The target is a ribonuclease from Flexivirga, with the sequence: MKTLLPRLGYTIAAASLVAGVGIAGAEAPARAAGTLPSCALSSLPPEATTTANLIKQGGPFPYPNNDGVVFQNREGILPQQAASYYHEYTVKTPNSTTRGARRIVTGGTPLTSPPNWYYTGDHYASFCKITGV

The starting design is a 92-residue minibinder: EEEESDAGLSPAERKARRQKELLFKASDAIDEYAIARRKGEDASKELKELRKAMEAYFKEKGVPLSKMEELLKALETGEISRPQMYIILRAL

Predicted starting complex, target first:
Amino acid sequence: MKTLLPRLGYTIAAASLVAGVGIAGAEAPARAAGTLPSCALSSLPPEATTTANLIKQGGPFPYPNNDGVVFQNREGILPQQAASYYHEYTVKTPNSTTRGARRIVTGGTPLTSPPNWYYTGDHYASFCKITGV
Amino acid sequence: EEEESDAGLSPAERKARRQKELLFKASDAIDEYAIARRKGEDASKELKELRKAMEAYFKEKGVPLSKMEELLKALETGEISRPQMYIILRAL
Repeated sequence: MKTLLPRLGYTIAAASLVAGVGIAGAEAPARAAGTLPSCALSSLPPEATTTANLIKQGGPFPYPNNDGVVFQNREGILPQQAASYYHEYTVKTPNSTTRGARRIVTGGTPLTSPPNWYYTGDHYASFCKITGV
Repeated sequence: EEEESDAGLSPAERKARRQKELLFKASDAIDEYAIARRKGEDASKELKELRKAMEAYFKEKGVPLSKMEELLKALETGEISRPQMYIILRAL
């Protein structure tokens, strides 16, 4: 049981920094606060490129009930945006009978050419901003 | 066919592979349930599949099913989100 915290684990690490005050002495954070790391599409599993191409084509998607649905971003790991701004798409994991943990999340419109692209390999626990799309 | 490839794995490696498979099956079922709920549809079928998948995972991890029920209720009421549920399930 030891791993299931009743409540305290509720506050996922992501939001902890904005205390705002006394970033005292730490001059470096000016650029890093709230910034996601970048990841080149070419550095991701090749299935990410397959998914990116399907998004640009507008489908058809291999998981039509799951691909293209709104991603709610309730933890705020991605930048805060209006409802429906983010949409998620499956990145296949080879040799898996499940959809696995890999996703592309897009932000903005049009859906076939969105301005923002994000990748998660750990089921939305962390993201990187895709470059080279 | 993936089952056939277990022949070269140690007992600990087979257990870890089984746990990962069950975790991902539970994660798929969570996604289906959440999508059905967001559409405002009757999600009873999706919830039944989710319970079955989570039950298998919890039994494999040796975690009481009473904890599973607490988590399912928290997910249903929105007290926890999908990413929070995935983090919790991984930590079992």

The site is mostly loops, spanning target residues Asn65 to Glu75, Asn95 to Ala101 and Asp122 to Ala125, plus Glu88 and Arg103 on strands. The binder meets it with helix 1, helix 4 and the loop before helix 4. All structures and binding effects here, however believable, are computed rather than measured. Each mutant is compared with the baseline, the best design up to that point.

What do E2K, F24M, D28T and R90K do together?

Result: They are predicted to be severely damaging, leaving no reliable pose. In the baseline, binder Phe24 rests on target Thr98, Gly100 and Ala101, while binder Asp28 and Arg90 hydrogen-bond to the backbones of target Arg99 and Asp122, respectively. Glu2 has no lasting contact. Several anchors change at once, so none can be blamed individually.

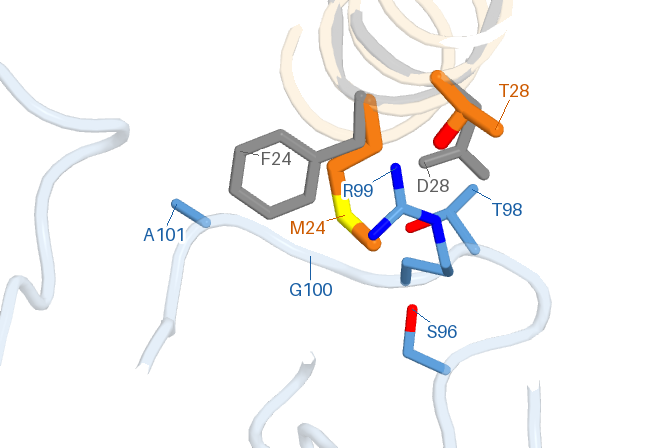
F24M and D28T near target Thr98 to Ala101, overlaid on the earlier pose, with old side chains gray, new ones orange and target residues blue. These views use one predicted model apiece and draw its polar contacts as dashes; some don't hold up in repeat predictions, and the text doesn't count them.

How does the binder take E2Y, E32K, E79D and Y86F?

Result: The set is predicted to be strongly deleterious, with no trustworthy pose. Binder Glu32 had hydrogen-bonded to target Asn66, and binder Tyr86 had lain against target His123 and Tyr124. Reversing the charge at 32, close to an arginine-rich site, is one possible cause.

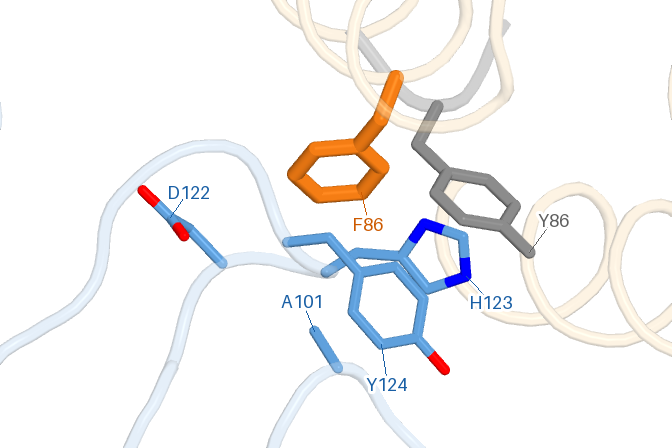
Y86F beside target Asp122, His123 and Tyr124.

What about Y86F alone, in helix 4?

Result: It is predicted to be beneficial and becomes the baseline. The pose shifts, and the ring, now without its hydroxyl, moves from target His123 and Tyr124 to Asp122 and His123. The previous loss therefore seems to require at least one of the other mutations.

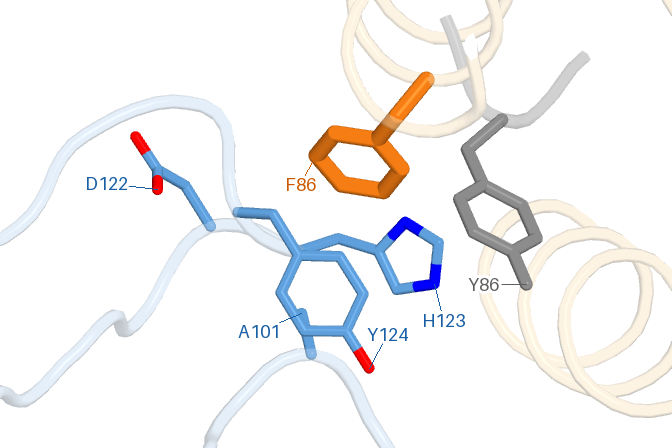
Y86F with target Ala101 and Asp122 to Tyr124.

What follows from D31E, in helix 1?

Result: This is predicted to be highly damaging, and no dependable pose emerges. Binder Asp31 forms salt bridges with target Arg99 and Arg103 and a hydrogen bond with His123. Glutamate keeps the charge, so its extra methylene probably pushes the carboxylate out of position.

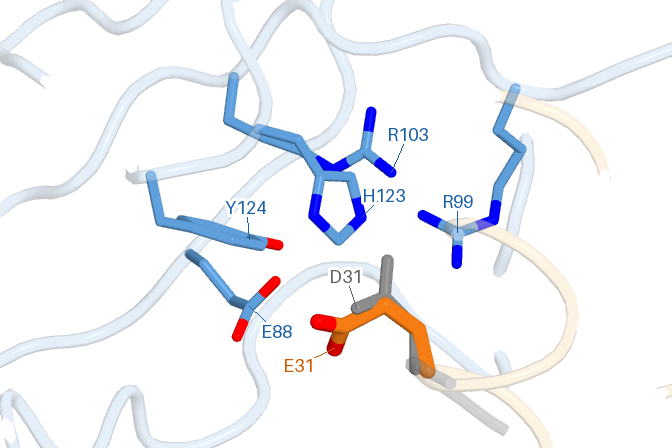
D31E among target Arg99, Arg103 and His123.

How do P83V and I88V fare in helix 4?

Result: The pair is predicted to be strongly advantageous and is carried forward. Binder Val83 touches target Glu75 and Tyr124, as proline did, while position 88 makes no persistent contact either way. In the shifted pose, binder Ser27 gains a hydrogen bond to target His123, and binder Arg38 and Ser81 settle against target Val70 and Arg74, respectively. Better seating may explain the gain, but neither mutation is tested alone.

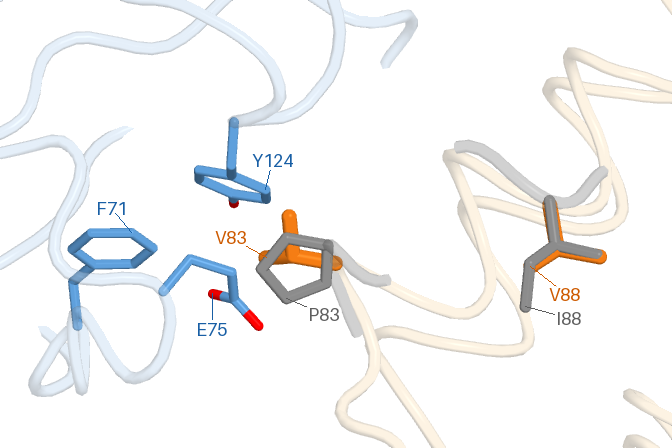
P83V and I88V, with the old binder overlaid on the new pose, near target Phe71, Glu75 and Tyr124.

What comes of E32D, Q84H, F86Y and R90K?

Result: Together they are predicted to be beneficial, and all enter the baseline. Binder Asp32 keeps the hydrogen bond to target Asn66, and the restored Tyr86 stays on target Asp122 and His123. However, binder His84 only grazes target Glu75, Lys90 gives up arginine's salt bridge to target Asp122, and the new Ser27 and Arg38 contacts disappear. The contacts do not explain the improvement.

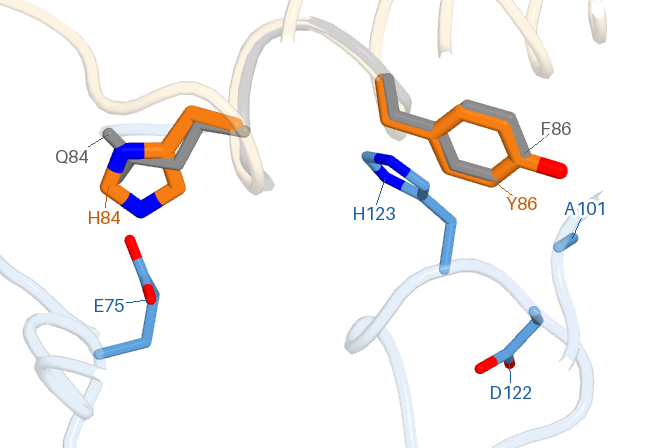
F86Y and Q84H near target Glu75, Asp122 and His123, with the old binder overlaid on the new pose.

What happens with I35H, I80Y, V83Y and I87V?

Result: This mutant is predicted to be deleterious. Binder His35 and Tyr83 reach further, to target Val69 and Ala125 respectively, while Tyr80 only brushes the target and the shorter Val87 loses target Ala125. As the pose moves, binder Asp31 loses its hydrogen bond to target His123 and Arg38 its bond to the Val70 backbone, though Ser27 and Asp28 gain polar contacts. The added bulk may unseat the binder.

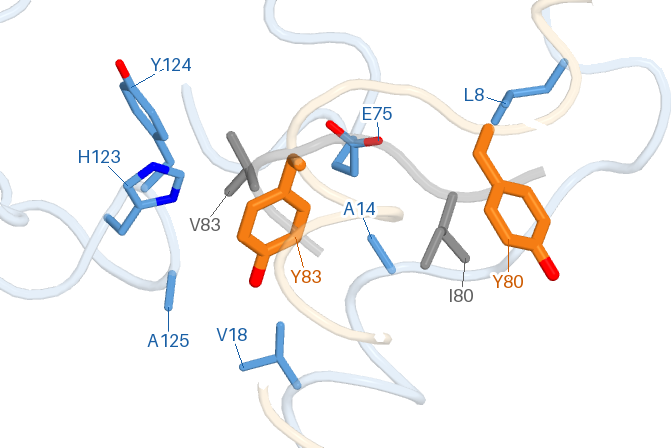
V83Y and I80Y with target Leu8, Glu75, Tyr124 and Ala125.

What is the effect of K67A, in helix 3, with R82N, in helix 4?

Result: The combination is predicted to be very damaging. Binder Arg82 forms a salt bridge with target Glu88 and both packs against and hydrogen-bonds to Tyr124. Short, neutral asparagine merely skims target His123 and Tyr124. Position 67 has no stable contact, making R82N the likelier cause.

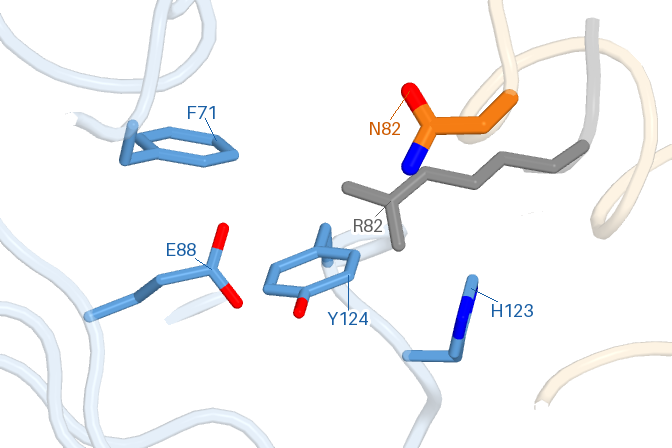
R82N near target Glu88, His123 and Tyr124.

How do F24L and V83Q compare with the baseline?

Result: They are predicted to be strongly deleterious. Binder Leu24 keeps target Thr98 but loses Gly100 and Ala101, where a flat ring probably fits better. Binder Gln83 adds contact with target Phe71 and a hydrogen bond to the Tyr124 backbone, yet the pose shifts and binder Ile87 leaves target Ala125. Either mutation could be responsible.

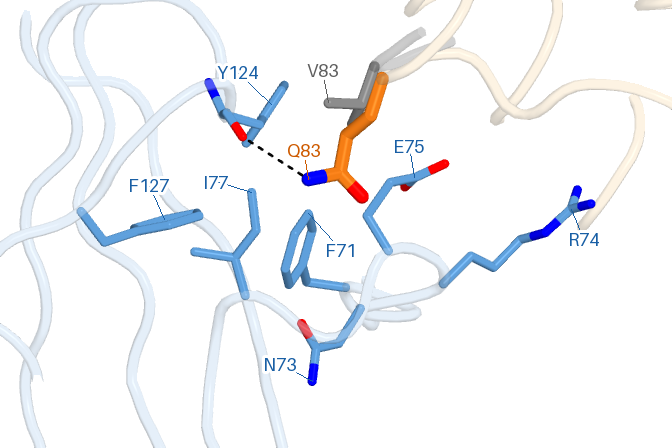
V83Q among target Phe71, Glu75 and Tyr124.

What does H84Q do in helix 4?

Result: It is predicted to be neutral, and the baseline keeps histidine. In a shifted pose, binder Gln84 trades a faint touch on target Glu75 for contact with Tyr10. This suggests that Q84H contributed little to the earlier gain.

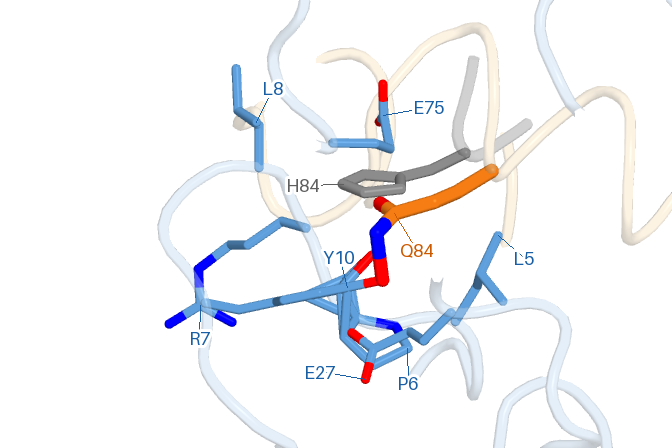
H84Q with target Tyr10 and Glu75.

Where do E2L, D28L, D31S and D32H lead?

Result: They are predicted to be severely deleterious, and the pose becomes uncertain. Helix 1 loses the carboxylates that engaged the target's Arg99 backbone, the Arg99 and Arg103 side chains, His123 and Asn66. That loss of acidity opposite a basic patch is a likely cause.

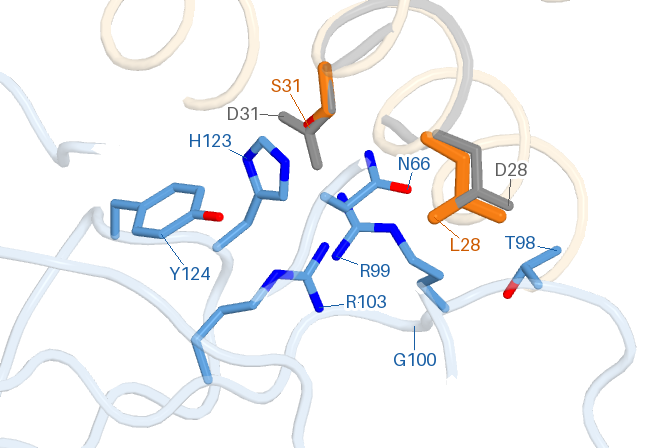
D31S and D28L overlaid on the earlier pose, near target Arg99, Arg103 and His123.

What about D28Y by itself?

Result: This is predicted to be highly damaging, again without a credible pose. Binder Asp28 sits against target Thr98 and accepts a hydrogen bond from the Arg99 backbone. A large ring probably cannot reproduce that close polar fit.

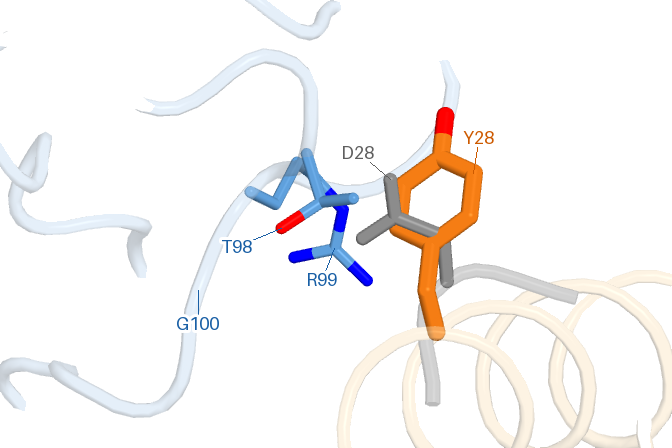
D28Y beside target Thr98, Arg99 and Gly100.

How does R37K fare in helix 1?

Result: It is predicted to be tolerated, and the baseline stands. Neither side chain has a sustained target contact, and the charge is conserved.

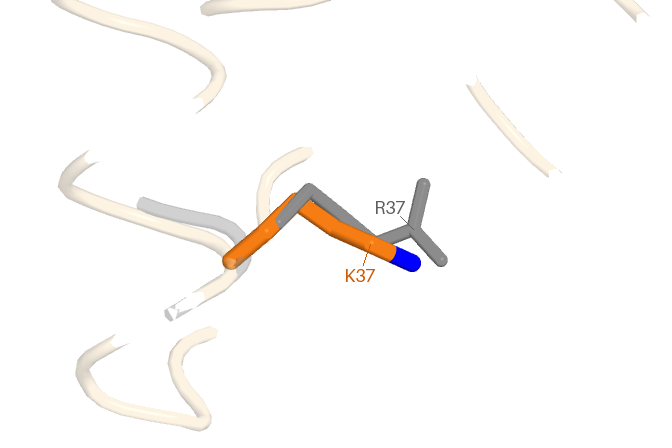
R37K, with no target residue near enough to draw.

What follows from E79A, in the loop before helix 4?

Result: The effect is predicted to be neutral, so binder Glu79 stays. The pose moves, but neither residue holds on to the target. This acid appears dispensable.

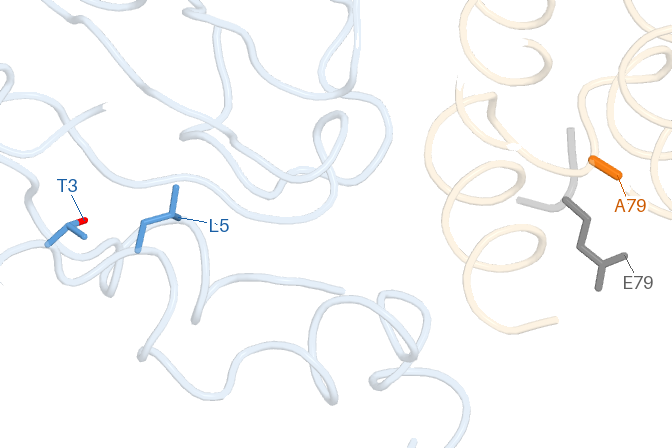
E79A with target Thr3 and Leu5.

What does A91K do at the end of helix 4?

Result: The mutation is predicted to be tolerated and is not adopted. Binder position 91 remains without a lasting contact. The pose shifts and binder Arg38 gains packing on target Val70, to no clear benefit.

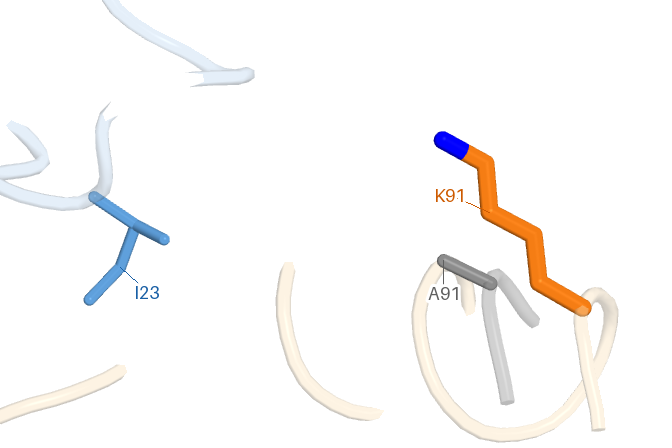
A91K with target Ile23.

How does the binder respond to D28N and R38I?

Result: The pair is predicted to be deleterious. Binder Asn28 hydrogen-bonds to the backbone of target Arg99 and Gly100 but carries no charge. Binder Ile38 still touches target Gln72, yet cannot make arginine's hydrogen bond to the Val70 backbone. The pose shifts, and binder Arg82 loses its hydrogen bond to target Tyr124. Either mutation may contribute.

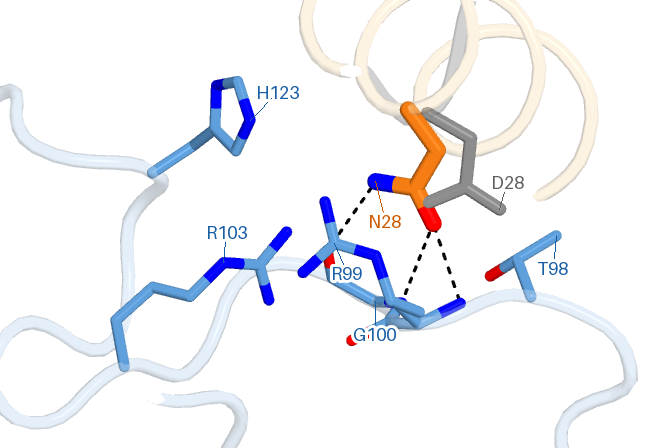
D28N near target Thr98, Arg99 and Gly100.

What happens with D28E and K67N?

Result: They are predicted to be strongly damaging. Binder Glu28 still touches target Thr98 but loses the Arg99 backbone bond, and binder Phe24 slips off target Thr98 and Gly100. Position 67 again has no steady contact, so the longer acid is the main suspect.

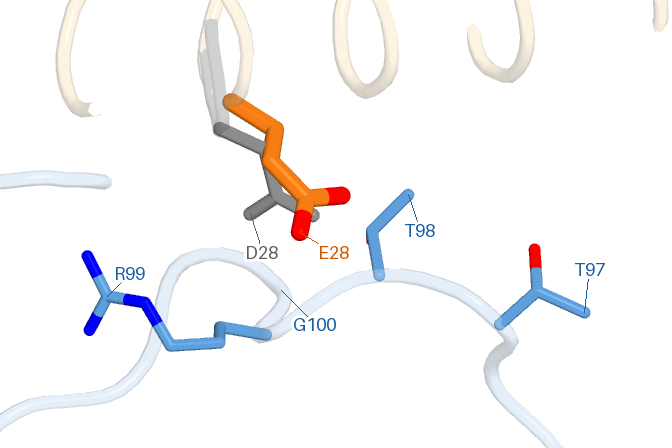
D28E beside target Thr97 to Gly100.

The best design overall carries E32D, P83V, Q84H, I88V and R90K, with Tyr86 restored. It has a confidently modelled interface and is predicted to bind far better than the start: EEEESDAGLSPAERKARRQKELLFKASDAIDDYAIARRKGEDASKELKELRKAMEAYFKEKGVPLSKMEELLKALETGEISRVHMYIVLKAL

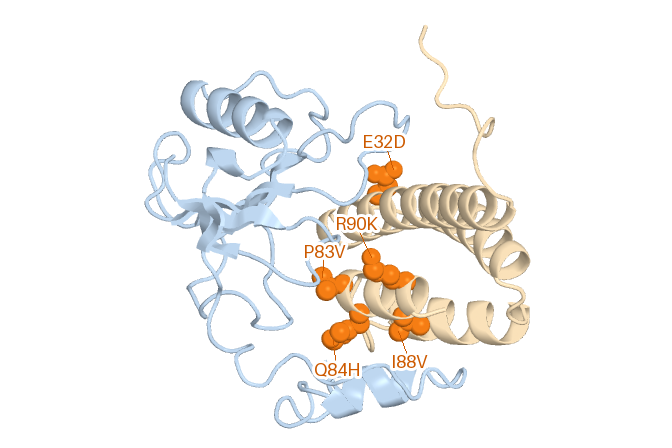
The final complex, with the target pale blue, the binder pale orange and side chains that differ from the start as orange spheres.

On helix 1, the predictions favor short acids: binder Asp28 against the target's Arg99 backbone, and Asp31 between target Arg99, Arg103 and His123. Every mutant altering either is predicted to bind worse, even with glutamate. Binder position 32 reaches target Asn66 with either acid. The favored designs also keep the flat Phe24 on target Thr98, Gly100 and Ala101, and the hydrogen-bond donor Arg38 by target Val70, though neither is tested alone.

Around helix 4, the predictions favor binder Ser81 by target Arg74 and Glu75, the long, positive Arg82 facing Glu88 and Tyr124, a compact Val83 on Glu75 and Tyr124, an aromatic ring at 86 on His123, and Ile87 reaching Ala125. Binder positions 37, 79, 84 and 91 accept the substitutions tried. The changes to avoid are lengthening or removing the key aspartates, shortening Arg82 and, less certainly, putting larger side chains at 83.